# Designing a nanobody against a death-on-curing family protein

The target was a death-on-curing family protein from the Terrabacteria group, possibly a single domain of it. The site was mostly helical, with adjoining strand and loop segments, and it mixed exposed hydrophobic side chains with acidic and other polar ones.

Target sequence: MEFPTLSDVLSIHRLIVAETGGQSGLRDQGLLESALKAAENRHYYEEADVIACAATYAYHLCMAHAFIDGNKRVAAAVSETFLLINGWQLRMENVALVDMFLKIADGALLRDAIEEAFRHHAVAIGG

Starting nanobody: DVQLVESGGGLVQPGGSLRLSCAASESLLSIFFIAWYRQGPGEQRELVAVISIIGKANYADSVKGRFTISRDNAKNMVYLLMSNLRPEDTAVYYCNRLNQSPWGQGTQVTVSS

Predicted complex (target, then binder):
Amino acid sequence: MEFPTLSDVLSIHRLIVAETGGQSGLRDQGLLESALKAAENRHYYEEADVIACAATYAYHLCMAHAFIDGNKRVAAAVSETFLLINGWQLRMENVALVDMFLKIADGALLRDAIEEAFRHHAVAIGG
Amino acid sequence: DVQLVESGGGLVQPGGSLRLSCAASESLLSIFFIAWYRQGPGEQRELVAVISIIGKANYADSVKGRFTISRDNAKNMVYLLMSNLRPEDTAVYYCNRLNQSPWGQGTQVTVSS
């Protein structure tokens, strides 16, 4: 299982801010590192699969507020990148994906529900 | 709204190579994921390769080791280098933003046995 590095996530954030015109900046690197470790630790200690780890990224990155702007978009991009590099694609329309991350940010969609949604929509690459 | 245009398809013998091109109408830096899909006669469209904005790629098992996806952000181009082609690789190939409408016209690849 391949995990995105801190450098990968910072690169993704930089590209998001460049596109949206939002304010660049990392408010709290410790919160970012903790969110990234949450998914790695689930794999290491709980034998979580790719889809469970992706949901963990989505939840913790979205809720950590580690960046000044773009936290939802980083959470979406990192979770999709993680799925793709580990052999999964999400078959979801962009509108549905945006709606999901809005609900995560509002506290209306928790980690287990995110995992169920990802498991329902995830398809193996080539399948 | 980004337009993606496929090109580079053609007729090739088994074991041959082709390079497909995907031209973007605006900066690729606005596109986090670009994928190549293919659709054979009477089949569903399947993802064969994907590349992220940071250059990390993945492939369907059927093409792994034979196909290489790459992106050139300066030229707004994504490529699919296909090597050791087989008759079962015959399909219309599409580039897309991870299964998003609208789809382009695609480019036909024919590998004749």

Nothing here was measured: every structure and every effect on binding was predicted. Residues are numbered sequentially along each chain, not by an antibody scheme, and all mutations were in the nanobody.

In the starting model, CDR1 placed S30 against target E19, F32 against target I16 and A77, and F33 against target E80, T81 and L84. In CDR2, I53 and I54 covered target D8, I12 and L15, while K56 formed a salt bridge with target D8 and N58 hydrogen-bonded to the backbone of target L84. CDR3 reached target L84 and N94, and framework L47 rested on target I125.

1. The first design carried I31V/S52N. In the starting nanobody, I31 in CDR1 had no lasting contact with the target, and S52 in CDR2 only grazed target T81. The variant was predicted to form a far tighter complex, and it became the current lead. N52 hydrogen-bonded to target T81 and packed against target L84, while V31 still had no steady partner. Nanobody N58 gained packing on target L84, although S30, F32 and F33 in CDR1 each lost some contact. The longer asparagine plausibly reached a hydroxyl that serine could not use well, but the two mutations were not separated.

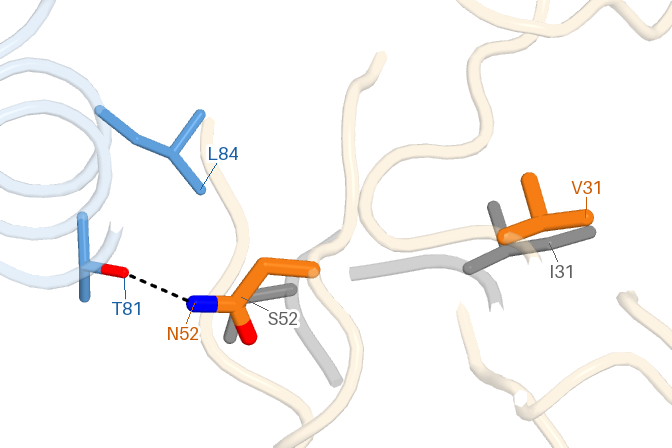
I31V/S52N near target T81 and L84, with old side chains in gray, new ones in orange and target residues in blue. Dashes in these pictures mark polar contacts in a single prediction; some don't hold up in repeat predictions, and the text doesn't count them.

2. L29E/I53E made two hydrophobic residues acidic. L29 in CDR1 had brushed target L15 and E19, and I53 in CDR2 had packed against target L15. As a variant of the current lead, this design was predicted to be a far weaker binder and was dropped. No reliable binding mode emerged, so its contacts could not be read. Carboxylates would probably suit neither a leucine surface nor the nearby target E19, though either mutation could have caused the loss.

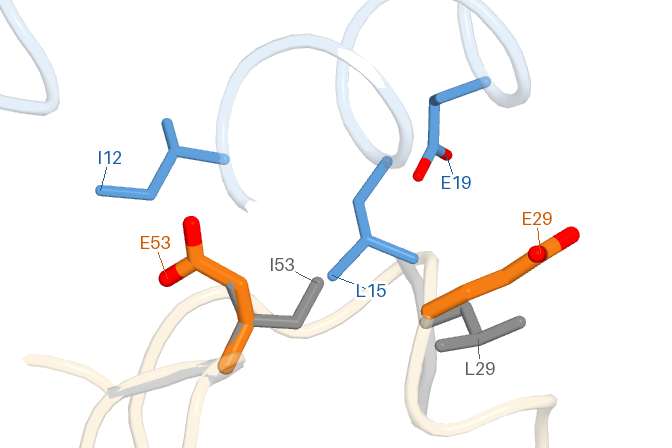
L29E/I53E laid onto the lead's pose, with target I12, L15 and E19.

3. L29K/A57S put a positive charge in place of the leucine that brushed target L15 and E19, and added a hydroxyl to A57 in CDR2, which lightly touched target L84. Given these mutations, the variant was expected to roughly equal the current lead in binding, and neither was kept. K29 had no steady target contact, S57 remained marginal, and nanobody S30 regained its packing on target E19. Lysine's long hydrocarbon stem may have been a passable substitute for leucine at this edge of the site.

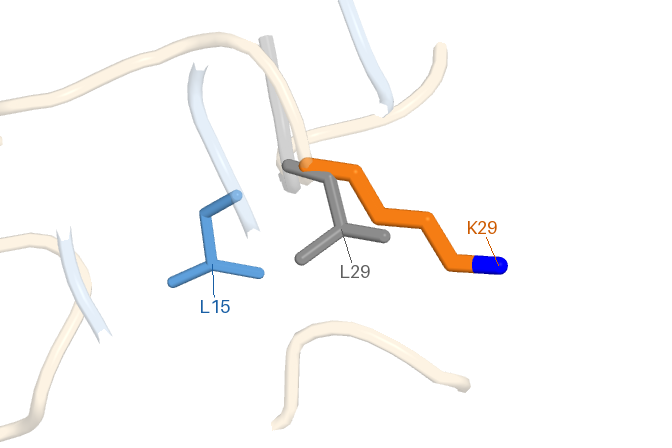
L29K beside target L15.

4. K56H changed the CDR2 lysine that formed a salt bridge with target D8 and lay against target I85. Predicted engagement of the target persisted about unchanged, and the lead kept K56. H56 hydrogen-bonded to target D8 and packed on target D8, T81 and I85. CDR1 picked up some contacts, while nanobody N52 lost its packing on target L84. A hydrogen bond with extra packing apparently made up for the salt bridge.

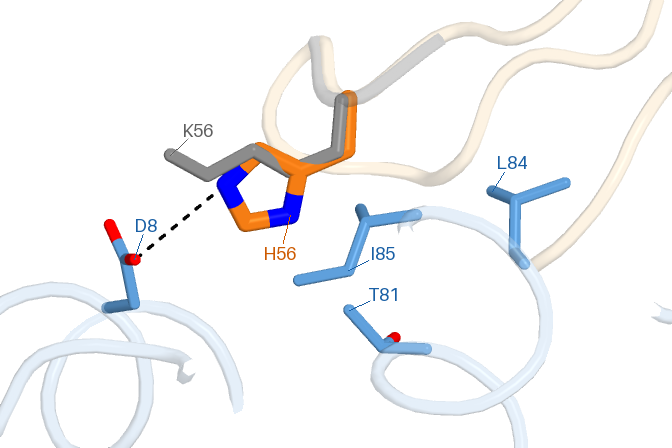
K56H among target D8, T81, L84 and I85.

5. N52Q/L98S lengthened the CDR2 amide that engaged target T81 and L84, and put serine in place of a CDR3 leucine that only grazed target Q89. Relative to the current lead, the pair was predicted to be severely detrimental to binding and was discarded. The variant could not be placed on the target with confidence. An extra methylene may have pushed the amide out of hydrogen-bonding position, but the loss of the leucine could also have mattered.

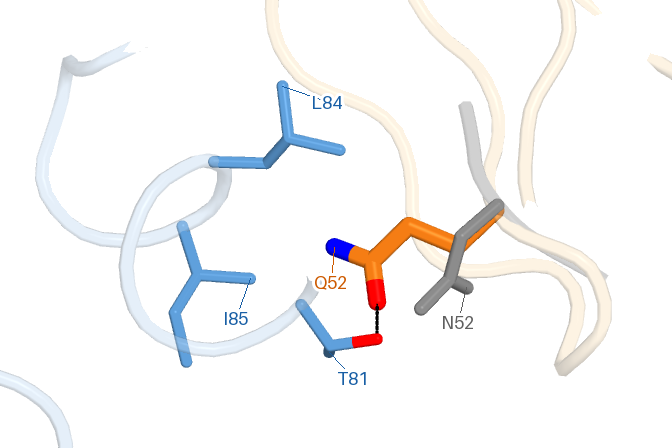
N52Q with target T81, L84 and I85.

6. I54S altered the CDR2 isoleucine that sat against target D8, S11 and I12. With the current lead as the baseline, it sharply lowered predicted affinity, so I54 stayed. The model gave no dependable arrangement for the complex. Since this was a lone mutation, the loss could be assigned to position 54. Serine was probably too small and polar to cover that face of the target helix.

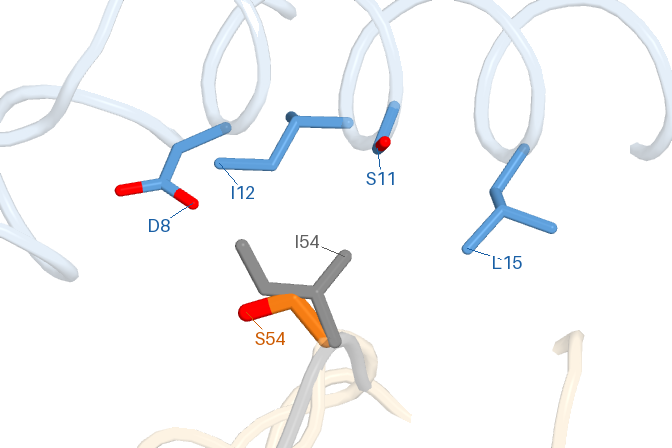
I54S laid onto the lead's pose, with target D8, S11, I12 and L15.

7. L29S shortened the CDR1 leucine that lay just within reach of target L15 and E19. The modelled complex was less tight than that of the current lead, and the mutation was left behind. S29 made no lasting target contact, although nanobody S30 settled against target E19. Much the same had happened with lysine at no cost, so the contacts did not explain the difference. A long side chain may have helped to support the loop.

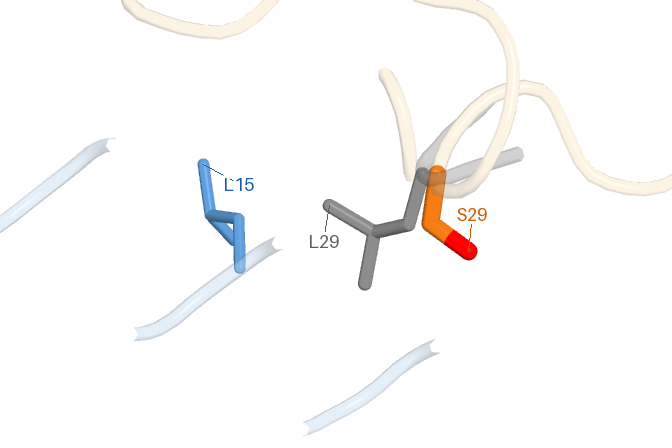
L29S beside target L15.

8. S30T/I54V combined two conservative changes. S30 in CDR1 had skimmed target E19, and I54 in CDR2 had packed against target D8, S11 and I12. This variant of the current lead was computed to be a far weaker binder and was not kept. It had no well-defined position on the target. In light of I54S, the likelier cause was that even one missing carbon spoiled the fit at position 54, although an effect of T30 could not be excluded.

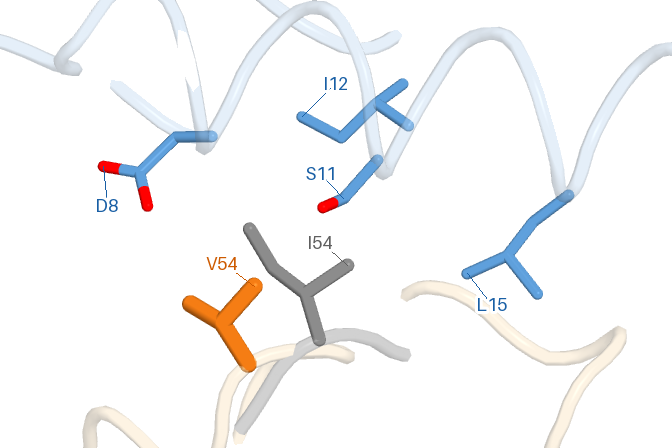
I54V with target D8, S11, I12 and L15.

9. S30I/F32Y enlarged two CDR1 residues: S30, at the fringe of target E19, and F32, which rested on target A77. With both changes, the variant was expected to fall short of the current lead in binding, and it was set aside. I30 packed on target E19, and Y32 met target I16 instead of A77. The added hydroxyl may have displaced the ring, or the branched isoleucine may have strained the loop.

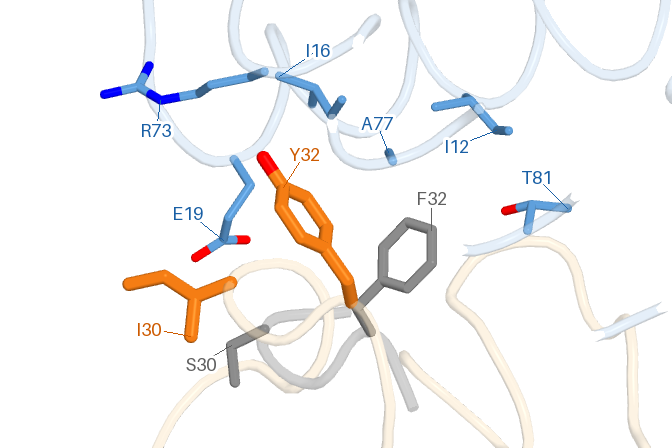
S30I/F32Y with target I12, I16, E19, R73, A77 and T81.

10. N52G removed the CDR2 side chain that hydrogen-bonded to target T81 and leaned on target L84. Predicted engagement of the target waned steeply, and N52 was retained. No trustworthy pose was found. This single mutation showed that the lead depended on position 52, probably through the asparagine's hydrogen bond and packing, though glycine may also have loosened the loop.

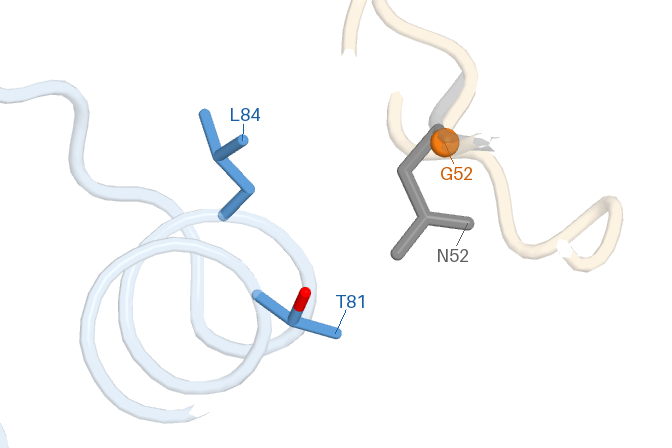
N52G with target T81 and L84.

11. S30L/F33Y changed two CDR1 residues, of which S30 had grazed target E19 and F33 had packed against target E80 and L84. The pair was likely detrimental to binding relative to the current lead, which stayed in place. L30 and its neighbor L29 packed on target E19. Y33 kept the ring's contacts and added a hydrogen bond to the backbone of target E80, but nanobody N58 lost its packing on target L84. Added bulk at either position may have disturbed the fit by more than the new contacts repaid.

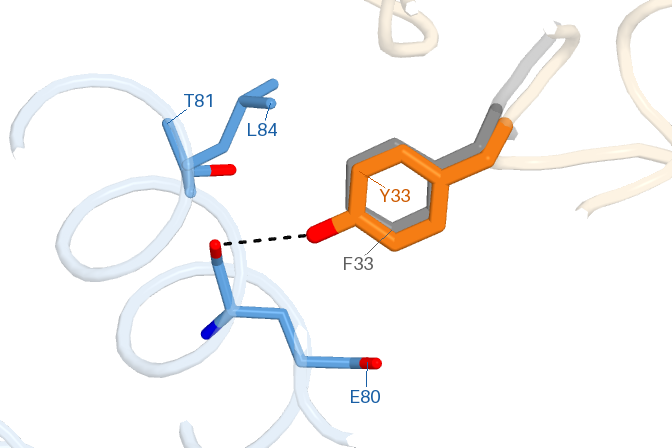
F33Y with target E80, T81 and L84.

12. F33L/Y59F replaced the CDR1 ring lying on target E80 and L84, and removed the hydroxyl from Y59 in CDR2, which just reached target I125. Against the current lead, the pair raised predicted affinity, and both mutations were carried forward. L33 packed only on target E80, and F59 brushed target I125 and G126. Elsewhere in CDR1, L29 now packed on target L15 and E19, and S30 on target E19. A smaller residue at 33 may have let the loop settle closer, though this design alone could not divide the credit.

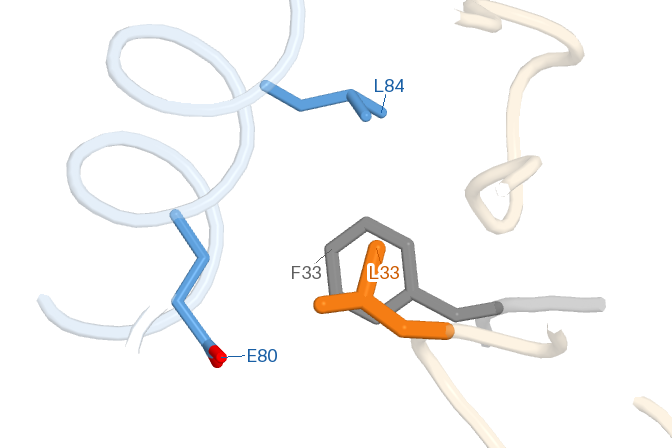
F33L with target E80 and L84.

13. S27N exchanged a CDR1 serine that hydrogen-bonded to target E19 in the new lead. The resulting complex was predicted to be about as tight as that of the current lead, and S27 stayed. N27 lost the hydrogen bond and only skimmed target E19. That bond was probably worth little, as is common at an interface rim, where water can satisfy both partners.

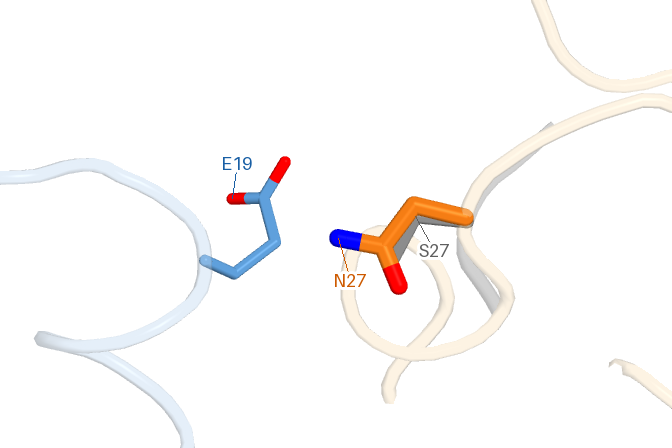
S27N beside target E19.

14. Q100E turned an amide into a carboxylate in CDR3, where Q100 had only glancing contact with target E93 and N94. The variant was predicted to be a stronger binder than the current lead and took its place. E100 hydrogen-bonded to target N94, as glutamine had done in the starting model. A carboxylate is a stronger acceptor than an amide and may have held this bond more steadily, despite the nearby target E93.

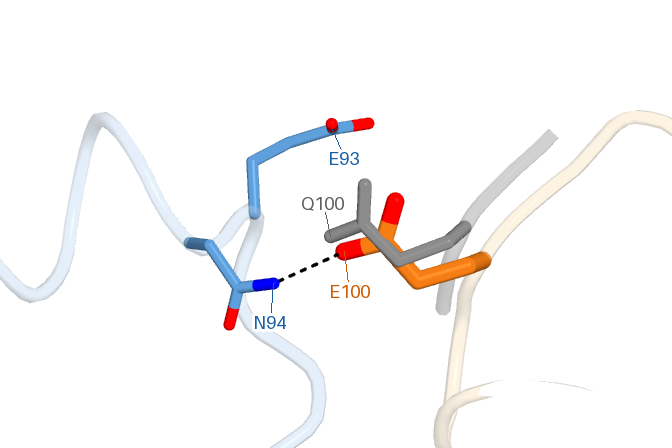
Q100E with target E93 and N94.

15. S30A removed the hydroxyl from the CDR1 serine that now packed against target E19. Given this mutation, the variant was expected to roughly match the current lead in binding, and it was not adopted. A30 made the same contact. Small size therefore seemed to be enough here, with no need for the hydroxyl.

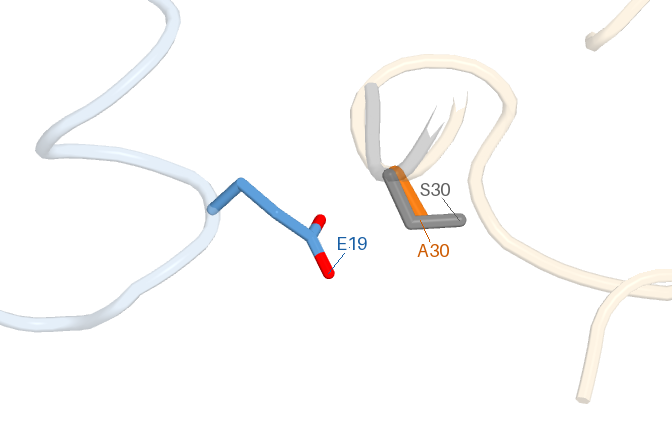
S30A beside target E19.

16. F59Y restored the original tyrosine in CDR2, where F59 lightly touched target I125. Modelled engagement of the target remained essentially unchanged, and the lead kept F59. Y59 made the same faint contact. The apparent indifference to this hydroxyl suggested that F33L had supplied the gain in design 12.

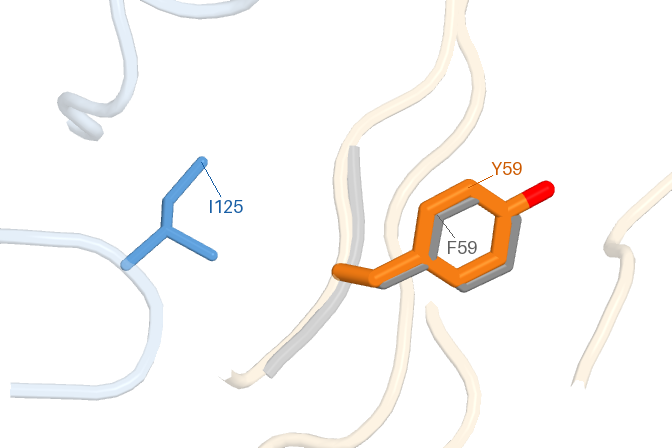
F59Y beside target I125.

17. S27N/N99D changed both CDR1 and CDR3. S27 had hydrogen-bonded to target E19, while N99 had hydrogen-bonded to target Q89 and the backbone of target L90, and packed against target R91. Relative to the current lead, the pair was predicted to be highly detrimental to binding and was dropped. D99 stayed against target R91 and formed a salt bridge with it, but lost the asparagine's hydrogen bonds. N27 only grazed target E19, and nanobody L33 lost its packing on target E80. Because S27N alone had been neutral in an earlier lead, N99D was the probable cause. Aspartate's side chain cannot donate hydrogen bonds, and the salt bridge apparently did not compensate.

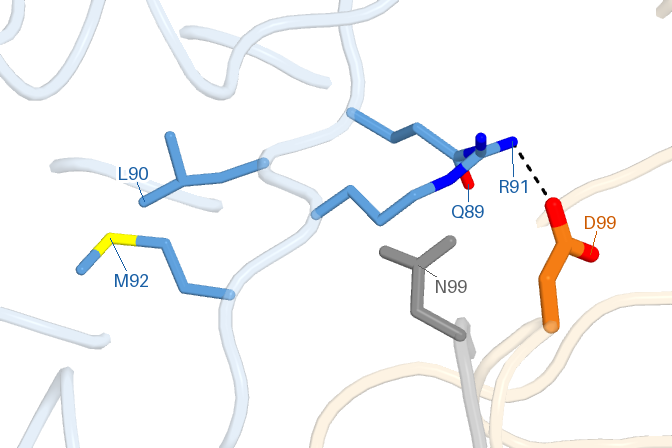
N99D with target Q89, L90, R91 and M92.

The best design overall was design 14, which carried I31V/F33L/S52N/Y59F/Q100E. It was predicted to bind far better than the starting nanobody, and its interface was modelled with confidence.

Final nanobody: DVQLVESGGGLVQPGGSLRLSCAASESLLSVFLIAWYRQGPGEQRELVAVINIIGKANFADSVKGRFTISRDNAKNMVYLLMSNLRPEDTAVYYCNRLNESPWGQGTQVTVSS

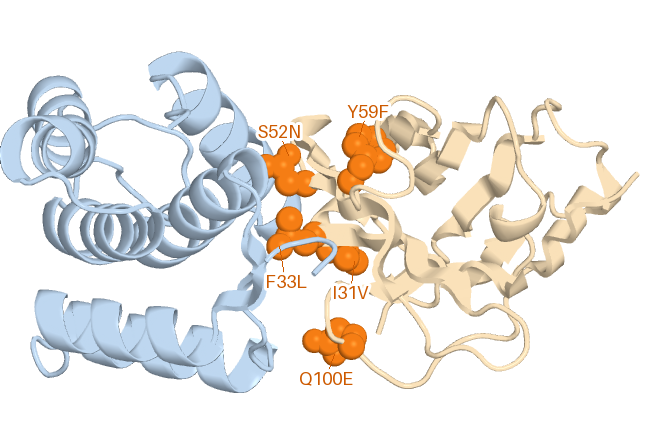
The final complex, with the target in pale blue, the nanobody in pale orange and the side chains that differ from the start as orange spheres.

Taken together, the predictions favored an interface anchored by CDR2, with asparagine at 52 to hydrogen-bond to target T81 and isoleucine at 54 to cover target D8, S11 and I12. A hydrophobic residue at 53 probably suited target L15, and either lysine or histidine at 56 served target D8. In CDR3, they favored asparagine at 99 for target Q89 and the L90 backbone, and glutamate at 100 for target N94. In CDR1, they leaned toward a long side chain at 29, a small one at 30, phenylalanine at 32 and leucine at 33, although much of that evidence came from paired mutations. Positions 27 and 59 tolerated the modest changes tried.

The predictions argued most clearly against shrinking nanobody N52 or I54, and also against serine at 29. With less certainty about the individual mutations, they disfavored glutamine at 52, acidic residues at 29, 53 or 99, and extra bulk at 30, 32 or 33.